Nanobody design against an Enterococcus PTS subunit IIA

The binder covered a largely helical surface of the Enterococcus PTS lactose/cellobiose transporter subunit IIA, where exposed aromatic side chains lay beside a run of acidic ones. Nothing was measured in the lab: structures were modelled, and each effect was judged from the predicted interface.

Target sequence: MSTEKIKALAFQISYVSDDASEEFRKGIESLRQKNLEKMIQHIKQGQEHLALARTLQTKLLQEDIDRLPYAINELHVVDNFCEASVLGRCGQYLLEVMEKQRMREVRRMKRRQRLEYRV

Starting nanobody: QVQLVESGGGLVQAGGSLRLSCAASGYTSNIRFSGWYRQAPGKERELVAGINLNIGEIYYADSVKGRFTISRDNAKNTVYLQMNSLKPEDTAVYYCAARLGGAPPKEYWGQGTQVTVSS

A model of the two together, with the target as the first chain:
Amino acid sequence: MSTEKIKALAFQISYVSDDASEEFRKGIESLRQKNLEKMIQHIKQGQEHLALARTLQTKLLQEDIDRLPYAINELHVVDNFCEASVLGRCGQYLLEVMEKQRMREVRRMKRRQRLEYRV
Amino acid sequence: QVQLVESGGGLVQAGGSLRLSCAASGYTSNIRFSGWYRQAPGKERELVAGINLNIGEIYYADSVKGRFTISRDNAKNTVYLQMNSLKPEDTAVYYCAARLGGAPPKEYWGQGTQVTVSS
Repeated sequence: MSTEKIKALAFQISYVSDDASEEFRKGIESLRQKNLEKMIQHIKQGQEHLALARTLQTKLLQEDIDRLPYAINELHVVDNFCEASVLGRCGQYLLEVMEKQRMREVRRMKRRQRLEYRV
Repeated sequence: QVQLVESGGGLVQAGGSLRLSCAASGYTSNIRFSGWYRQAPGKERELVAGINLNIGEIYYADSVKGRFTISRDNAKNTVYLQMNSLKPEDTAVYYCAARLGGAPPKEYWGQGTQVTVSS
């Protein structure tokens, strides 16, 4: 891969990672609105962007070591990818917590309904 | 969904200047990347200049740094490539590209505009 293609790939990883981070932030913001459906959609969209970023990063890591100083000059690429990965993990964890809380509330409602009809 | 239309190509003498325009129409509010690619005969398409619209980060290929300037007019949904000090090596078909946020990630391309730089 040419040096210009390596630099273009680094830039692409950067903007795709920023797209993933933005979707994950929107997903987490949907939690404040108690809109689980929007949260699921945004987390899924973020994960798709992050998967593409990971694929591109794999291509970058296959390059010769003599080209790594050029890639290091694009340090924000690594930072942007790490930010997206952390936000994605947090978003997924929060989604799992919310799903468990919803299941507890559903079980609590069903138990209350059964007690009401026994009387 | 998004349509991109390039203009401003043509024949120019070495050392001359051209300004390419890329007008976007349709669902333009979620464009997260705008850029210019070029393809010379027998060569692969390459990214010449790009804007990460999330954070305003700008990329230039090394072969065009200091000579080309990418800019955007948000009111007109138009991206420009100012090309100065043109060389015969810049001869190519120039393509406007945009990437929308959201899922699935989708790239849109213009039809291309020919730039020919005579010696």

Numbering is sequential along each chain and follows no antibody scheme. All mutations were in the binder, and each candidate was made from and compared with the working design, the best one so far.

Candidate 1 changed glycine 101 to phenylalanine and glutamate 107 to aspartate, both in CDR3. The glycine had grazed the target's His49, and the glutamate its Gln12 and Tyr15. Predicted affinity was lower. No reliable pose emerged, so contacts could not explain the loss.

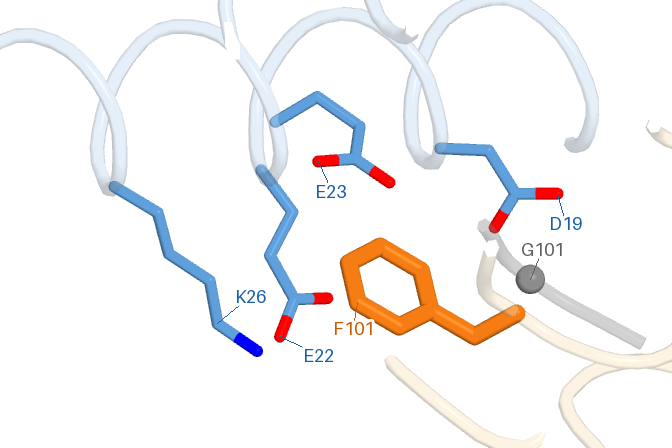
Glycine 101 to phenylalanine near target Asp19, Glu22 and Glu23, with the old side chain gray, the new one orange and target residues blue. Here and below, any dashes link polar atoms that lie close in one sampled model; the text counts only contacts that most of the models share.

Candidate 2 changed asparagine 54 to arginine and tyrosine 59 to leucine in CDR2, and proline 105 to leucine in CDR3. On the target, the asparagine had touched Asp18 and hydrogen-bonded to Asp19, the tyrosine had lain against Lys7, Ala8 and Phe11, and the proline against His49. The candidate was predicted to bind more tightly and became the working design. Arg54 formed salt bridges with the target's Asp18 and Glu22, Leu59 exchanged target Ala8 for Leu75, and Leu105 added target Leu52. Complementary charge and extra nonpolar packing probably both contributed.

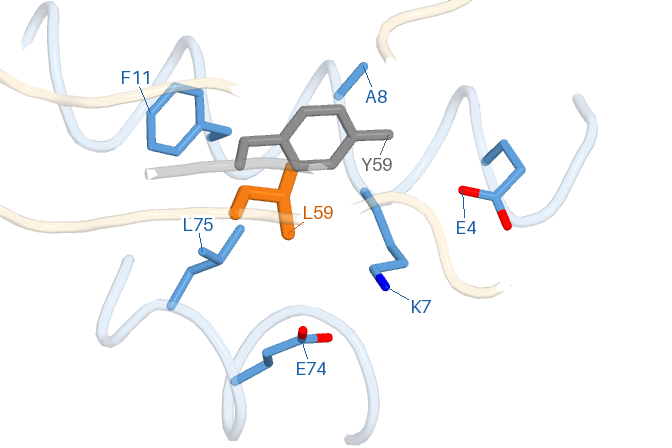
Tyrosine 59 to leucine among target Lys7, Ala8, Phe11 and Leu75.

Candidate 3 changed glutamate 57 to arginine in CDR2 and arginine 99 to alanine in CDR3. The glutamate had hydrogen-bonded to the target's Ser14, and Arg99 had rested on its Tyr15. This was a poorer predicted binder, and the model could not place it confidently. Shortening residue 99 may have left the target's tyrosine ring less covered.

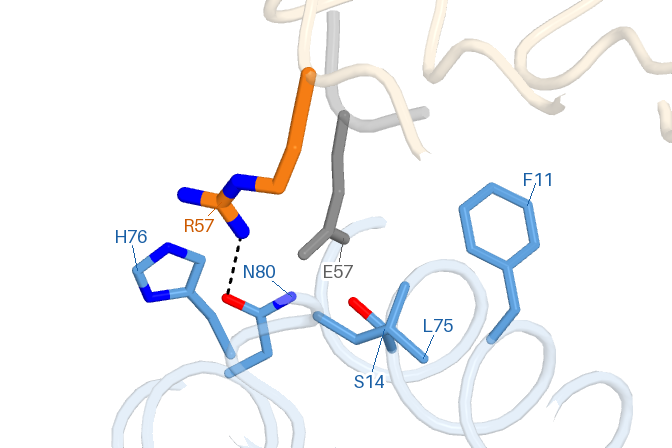
Glutamate 57 to arginine near target Ser14, Leu75 and His76.

Candidate 4 changed phenylalanine 33 to asparagine in CDR1, isoleucine 55 to valine in CDR2 and alanine 103 to valine in CDR3. These had, respectively, packed against the target's Phe11 and Tyr15, leaned on its Asp18 and brushed its His49. Predicted affinity decreased. Asn33 kept both aromatic neighbors, Val55 hardly reached Asp18, and Val103 met target Glu48 and His49. Binder Gly102 lost its backbone hydrogen bond to target Asp19. A polar amide was plausibly a poorer partner for the rings, though its effect was not isolated.

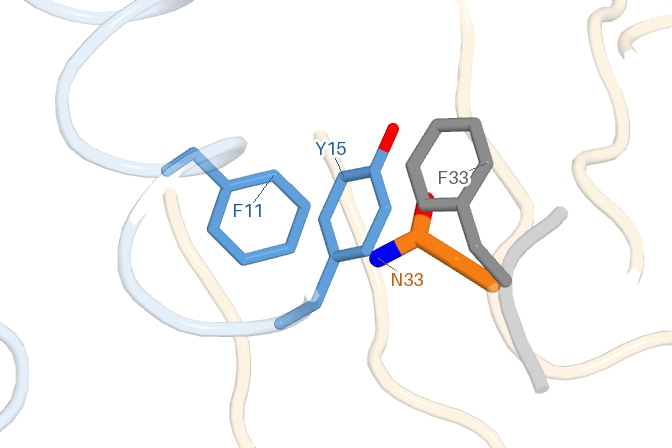
Phenylalanine 33 to asparagine beside target Phe11 and Tyr15.

Candidate 5 combined glutamate 57 to arginine with glycine 101 to lysine. The glutamate had bonded to the target's Ser14, while the glycine had sat at the edge of its Asp19 and Glu23. The pair was predicted to be harmful. Adding positive charge near acidic residues was evidently not enough, and without a dependable pose the cause stayed unclear.

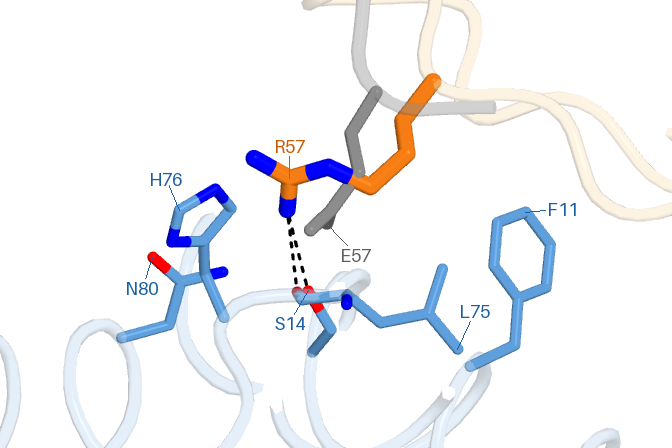
Glutamate 57 to arginine with target Phe11, Ser14 and Asn80.

Candidate 6 changed glycine 50 to isoleucine in CDR2 and leucine 105 to glutamate. The glycine had just reached the target's Phe11, and the leucine had packed on its His49 and Leu52. Predicted affinity was far lower, and the pose was uncertain. Isoleucine may have crowded Phe11, or a carboxylate may have been unwelcome against the target's leucine.

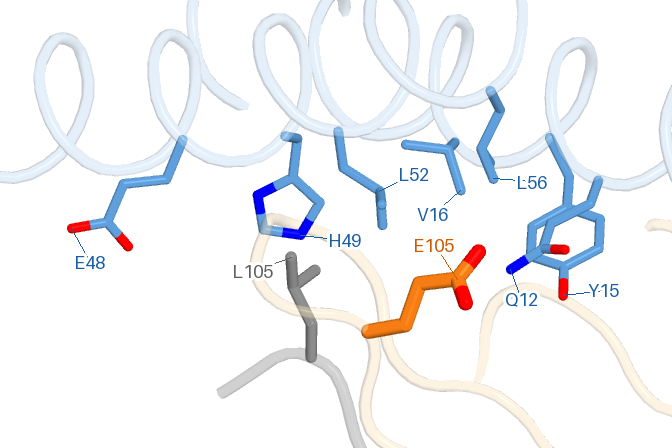
Leucine 105 to glutamate, laid onto the earlier design's pose, near target His49 and Leu52.

Candidate 7 changed glycine 50 to alanine, isoleucine 51 to arginine and glycine 102 to serine. The first two had lightly touched the target's Phe11, and the backbone of Gly102 had hydrogen-bonded to its Asp19. The result was a much poorer predicted binder with no settled placement. Either glycine may have supplied space or a backbone shape that other residues could not, although the new arginine could also have been responsible.

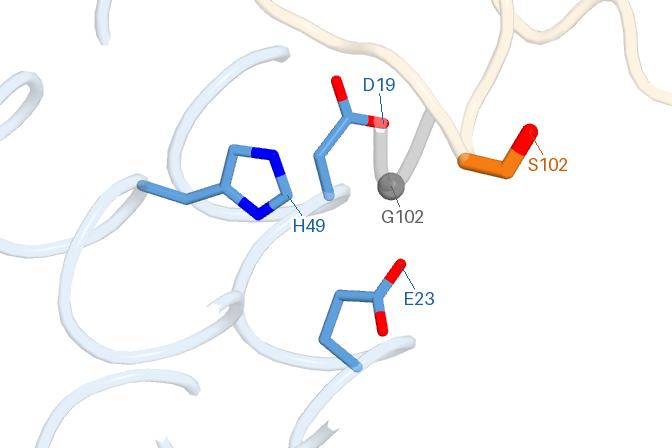
Glycine 102 to serine near target Asp19, Glu23 and His49.

Candidate 8 changed phenylalanine 33 to aspartate and, in CDR2, asparagine 52 to tyrosine. The phenylalanine had covered the target's Phe11 and Tyr15; the asparagine had touched Tyr15 and hydrogen-bonded to target Asp18. It was predicted to bind much more weakly, and no trustworthy complex resulted. A charge against the rings and extra bulk beside them were both plausible causes.

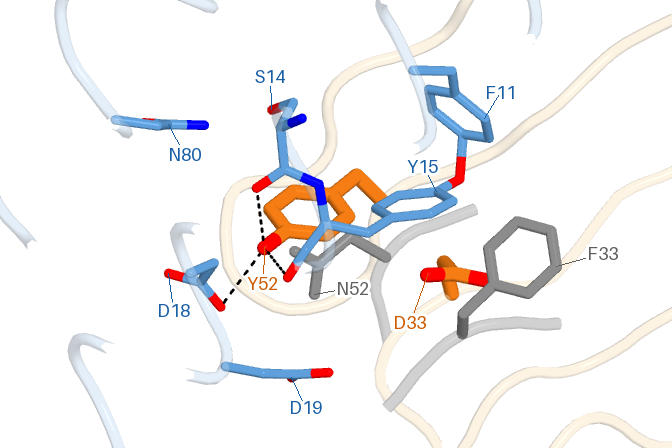
Asparagine 52 to tyrosine and phenylalanine 33 to aspartate at target Phe11, Tyr15 and Asp18.

Candidate 9 changed phenylalanine 33 to glutamate and asparagine 52 to serine, the same residues that had faced the target's Phe11, Tyr15 and Asp18. Predicted affinity decreased sharply. The model found no convincing pose, perhaps because the aromatic patch had lost a nonpolar partner and gained an acid.

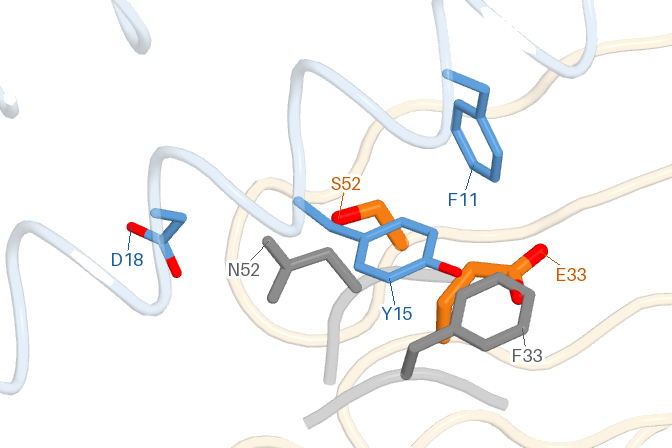
Phenylalanine 33 to glutamate and asparagine 52 to serine at target Phe11, Tyr15 and Asp18.

Candidate 10 changed leucine 59 to tyrosine and alanine 103 to proline. The leucine had packed against the target's Lys7, Phe11 and Leu75, and the alanine had skimmed its His49. Predicted affinity was lower. Tyr59 hydrogen-bonded to the backbone of target Glu4 and regained Ala8 but gave up Leu75, while Pro103 met target Gln45. Binder Gly102 lost its bond to target Asp19, and binder Leu105 lost target Leu52. The new contacts apparently did not make up for those lost.

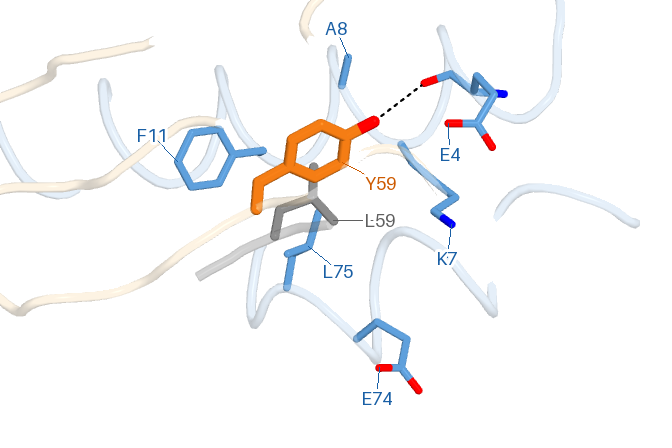
Leucine 59 to tyrosine among target Glu4, Lys7, Phe11 and Leu75.

Candidate 11 changed arginine 54 to asparagine, arginine 99 to tyrosine and glycine 102 to asparagine. On the target, these had respectively formed salt bridges with Asp18 and Glu22, packed on Tyr15 and made a backbone bond to Asp19. The set was predicted to be very harmful and could not be placed reliably. Removing positive charge from an acidic surface probably played a part.

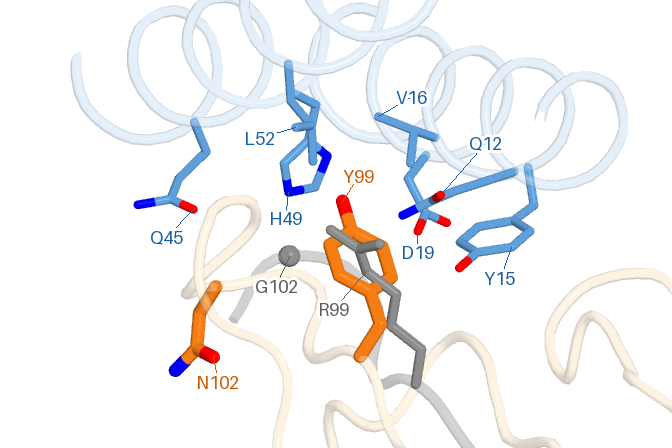
Arginine 99 to tyrosine and glycine 102 to asparagine near target Tyr15, Val16 and Asp19.

Candidate 12 changed glycine 50 to tryptophan and, in CDR3, leucine 100 to histidine. They had made only glancing contact with the target's Phe11 and Asp19, respectively. Predicted affinity was much lower, with the binder's position unresolved. Every replacement of Gly50 had accompanied a large loss, suggesting little room there, though none was tested alone.

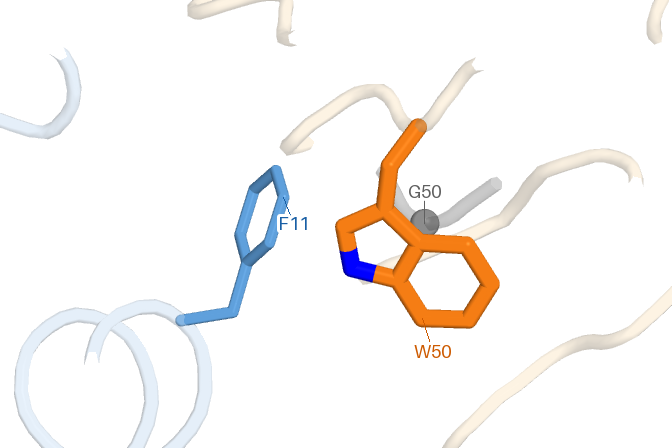
Glycine 50 to tryptophan beside target Phe11.

Candidate 13 changed asparagine 52 to leucine and glycine 101 to lysine. The asparagine had touched the target's Tyr15 and bonded to its Asp18, and the glycine had grazed its Asp19 and Glu23. Predicted affinity increased greatly, and this became the working design. The pose shifted: binder Leu52 gave up the hydrogen bond and packed on both Phe11 and Tyr15, while Lys101 only brushed target Tyr15, Asp19 and His49. Binder Arg32 gained packing on Tyr15 and Asp19. Nonpolar cover for the rings seemed the likelier cause, although the lysine may have shared in the gain.

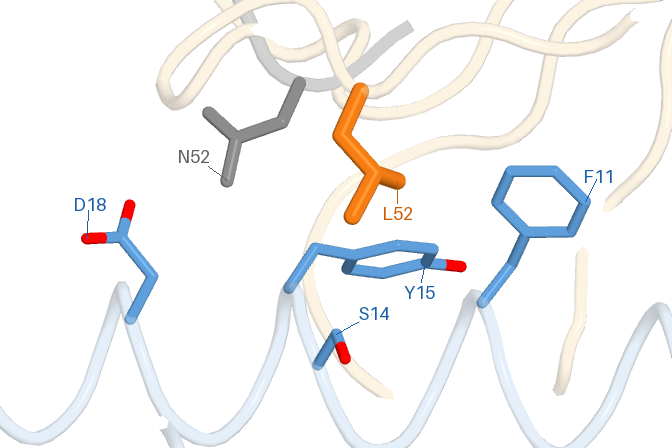
Asparagine 52 to leucine at target Phe11, Tyr15 and Asp18.

Candidate 14 changed glutamate 57 to arginine, leucine 59 to tyrosine and glycine 102 to arginine. In the shifted pose, the glutamate had lain on the target's Leu75 and His76 and bonded to its Asn80. The leucine had touched target Lys7, Phe11, Ala71, Glu74 and Leu75, and the glycine had grazed target Gln12 and Leu52. The candidate was predicted to bind far more weakly and had no credible pose. Tyrosine may have fitted the leucine's site badly, or CDR3 may have needed its glycine.

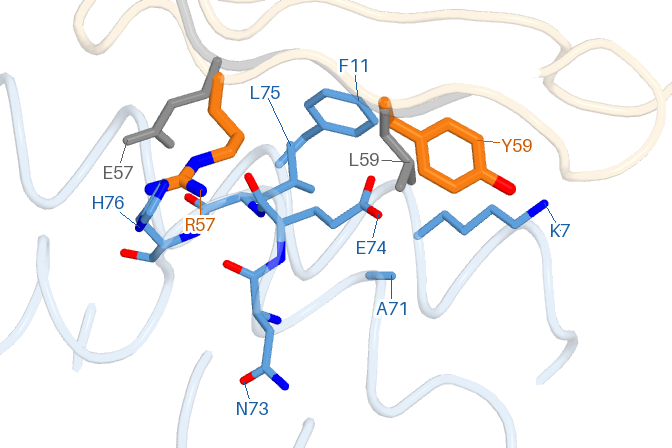
Leucine 59 to tyrosine and glutamate 57 to arginine, laid onto the earlier design's pose, near target Phe11, Glu74 and Leu75.

Candidate 15 changed glutamate 57 to arginine and leucine 105 to histidine. The glutamate had contacted the target's Leu75, His76 and Asn80, and the leucine its Gln12. This was a better predicted binder and was carried forward as the working design. Arg57 kept Leu75 and His76 and reached target Glu74 with a salt bridge and a hydrogen bond to its backbone. His105 made only light contacts, and binder Arg54 gained a salt bridge to target Asp19. Arg57 had appeared in losing candidates, so its value probably depended on the pose and the accompanying mutations.

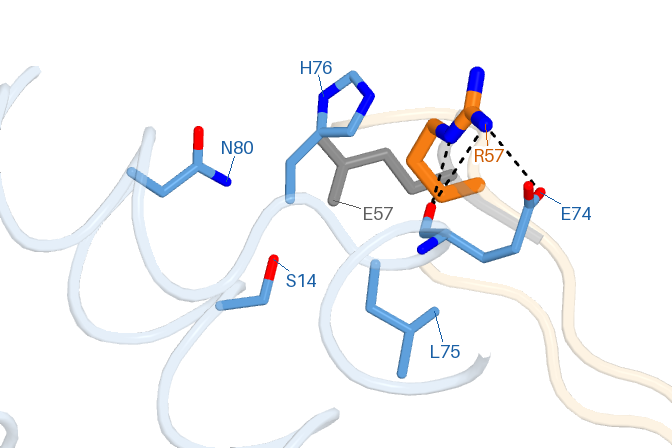
Glutamate 57 to arginine beside target Glu74, Leu75 and His76.

Candidate 16 changed phenylalanine 33 to tryptophan and leucine 52 to lysine. Both had packed on the target's Phe11 and Tyr15. Predicted affinity decreased steeply, and the model gave no firm arrangement. The larger ring may not have fitted, and lysine would have brought charge into a nonpolar cluster.

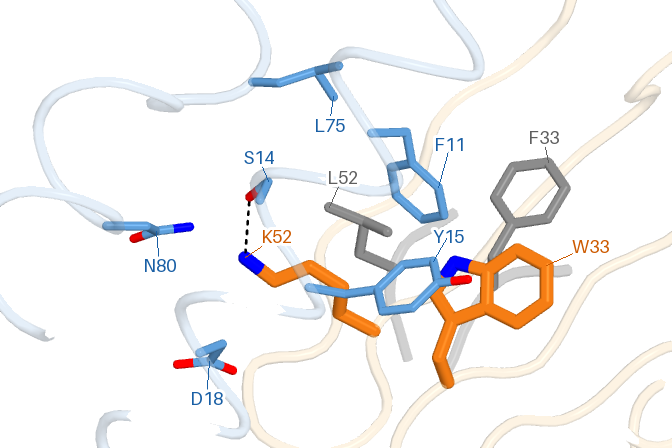
Leucine 52 to lysine and phenylalanine 33 to tryptophan at target Phe11 and Tyr15.

Candidate 17 changed isoleucine 58 to threonine in CDR2 and lysine 101 to arginine. The isoleucine had skimmed the target's Glu74 and Leu75; the lysine had by then packed on its Asp19 and His49 and formed a salt bridge with its Glu23. Although charge was preserved, the pair was predicted to be strongly harmful. The pose was unreliable, and the contacts offered no clear explanation.

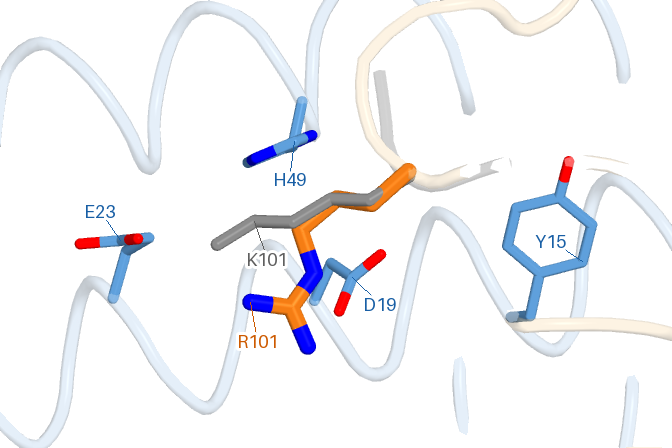
Lysine 101 to arginine, laid onto the earlier design's pose, near target Asp19, Glu23 and His49.

Candidate 18 changed leucine 52 to isoleucine and alanine 103 to tyrosine. The leucine had rested on the target's Phe11 and Tyr15, and the alanine had just reached Tyr15. This was a far poorer predicted binder, lacking a well-defined pose. Isoleucine's branching close to the backbone may have spoiled the fit, or tyrosine may have been too large.

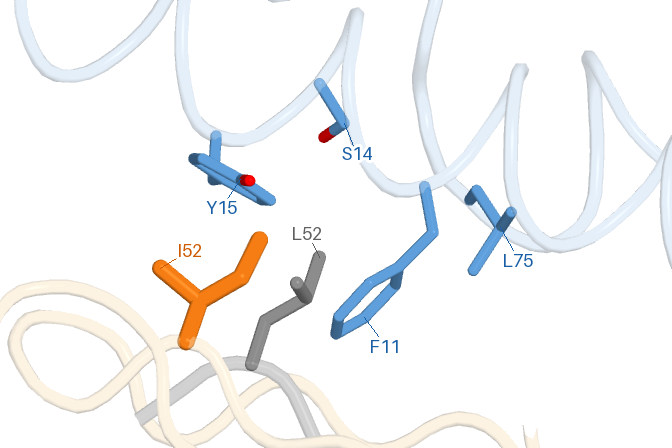
Leucine 52 to isoleucine beside target Phe11 and Tyr15.

Candidate 19 changed arginine 32 to lysine in CDR1 and leucine 52 to tyrosine. The arginine had lain on the target's Tyr15 and formed a salt bridge with its Asp19, and the leucine had covered its Phe11 and Tyr15. Predicted affinity was far lower, and the complex could not be modelled with confidence. Tyrosine may have been too bulky, as suspected in candidate 8, and lysine lacked arginine's flat surface for packing.

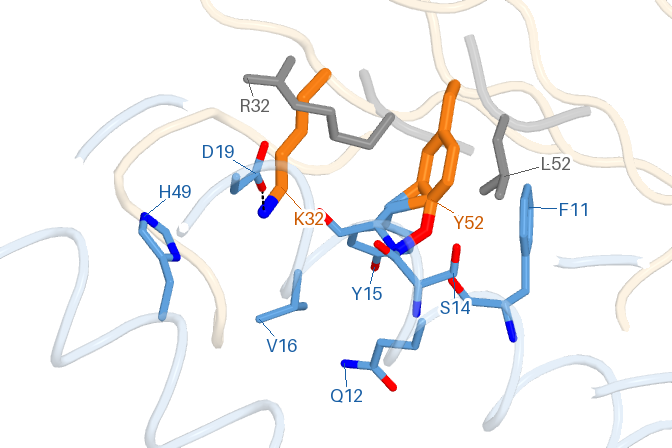
Leucine 52 to tyrosine and arginine 32 to lysine near target Phe11, Tyr15 and Asp19.

Candidate 15 was the best overall, with a confidently modelled interface and much higher predicted affinity than the start. It carried Leu52, Arg54, Arg57, Leu59, Lys101 and His105.

Final nanobody: QVQLVESGGGLVQAGGSLRLSCAASGYTSNIRFSGWYRQAPGKERELVAGILLRIGRILYADSVKGRFTISRDNAKNTVYLQMNSLKPEDTAVYYCAARLKGAPHKEYWGQGTQVTVSS

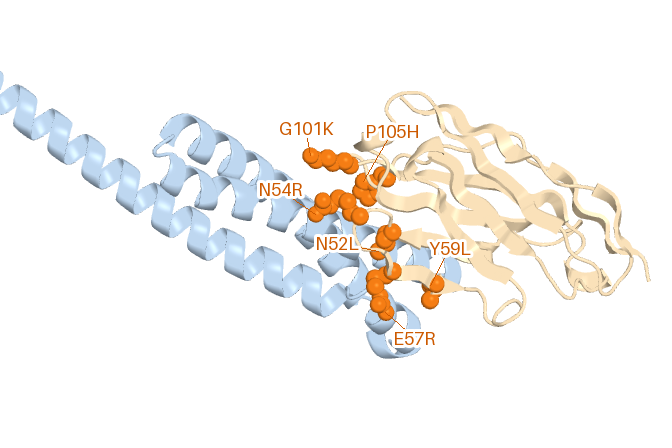
The final complex, with the target pale blue, the binder pale orange and side chains that differ from the start as orange spheres.

The predictions favored close-fitting nonpolar side chains over the target's Phe11 and Tyr15. Binder Phe33 and Leu52 covered both rings, and Leu59 linked Phe11 to target Tyr70, Ala71 and Leu75, while binder Arg99 and Pro104 also packed against Tyr15. Around this core, they favored long basic side chains that reached particular target acids: Arg32 to Asp19, Arg54 to Asp18, Asp19 and Glu22, Arg57 to Glu74, and Lys101 to Glu23. Binder position 105 accommodated leucine or histidine.

The predictions weighed against polar, charged or larger replacements for binder Phe33, bulky or charged residues at 52, tyrosine at 59, and the loss of Arg99, Gly50 or Gly102. Even conservative swaps appeared in large predicted losses. Because mutations always came in groups, these preferences remained inferences, and Arg57 and Lys101 showed that the same side chain could belong to a better or a poorer predicted binder depending on the rest of the design.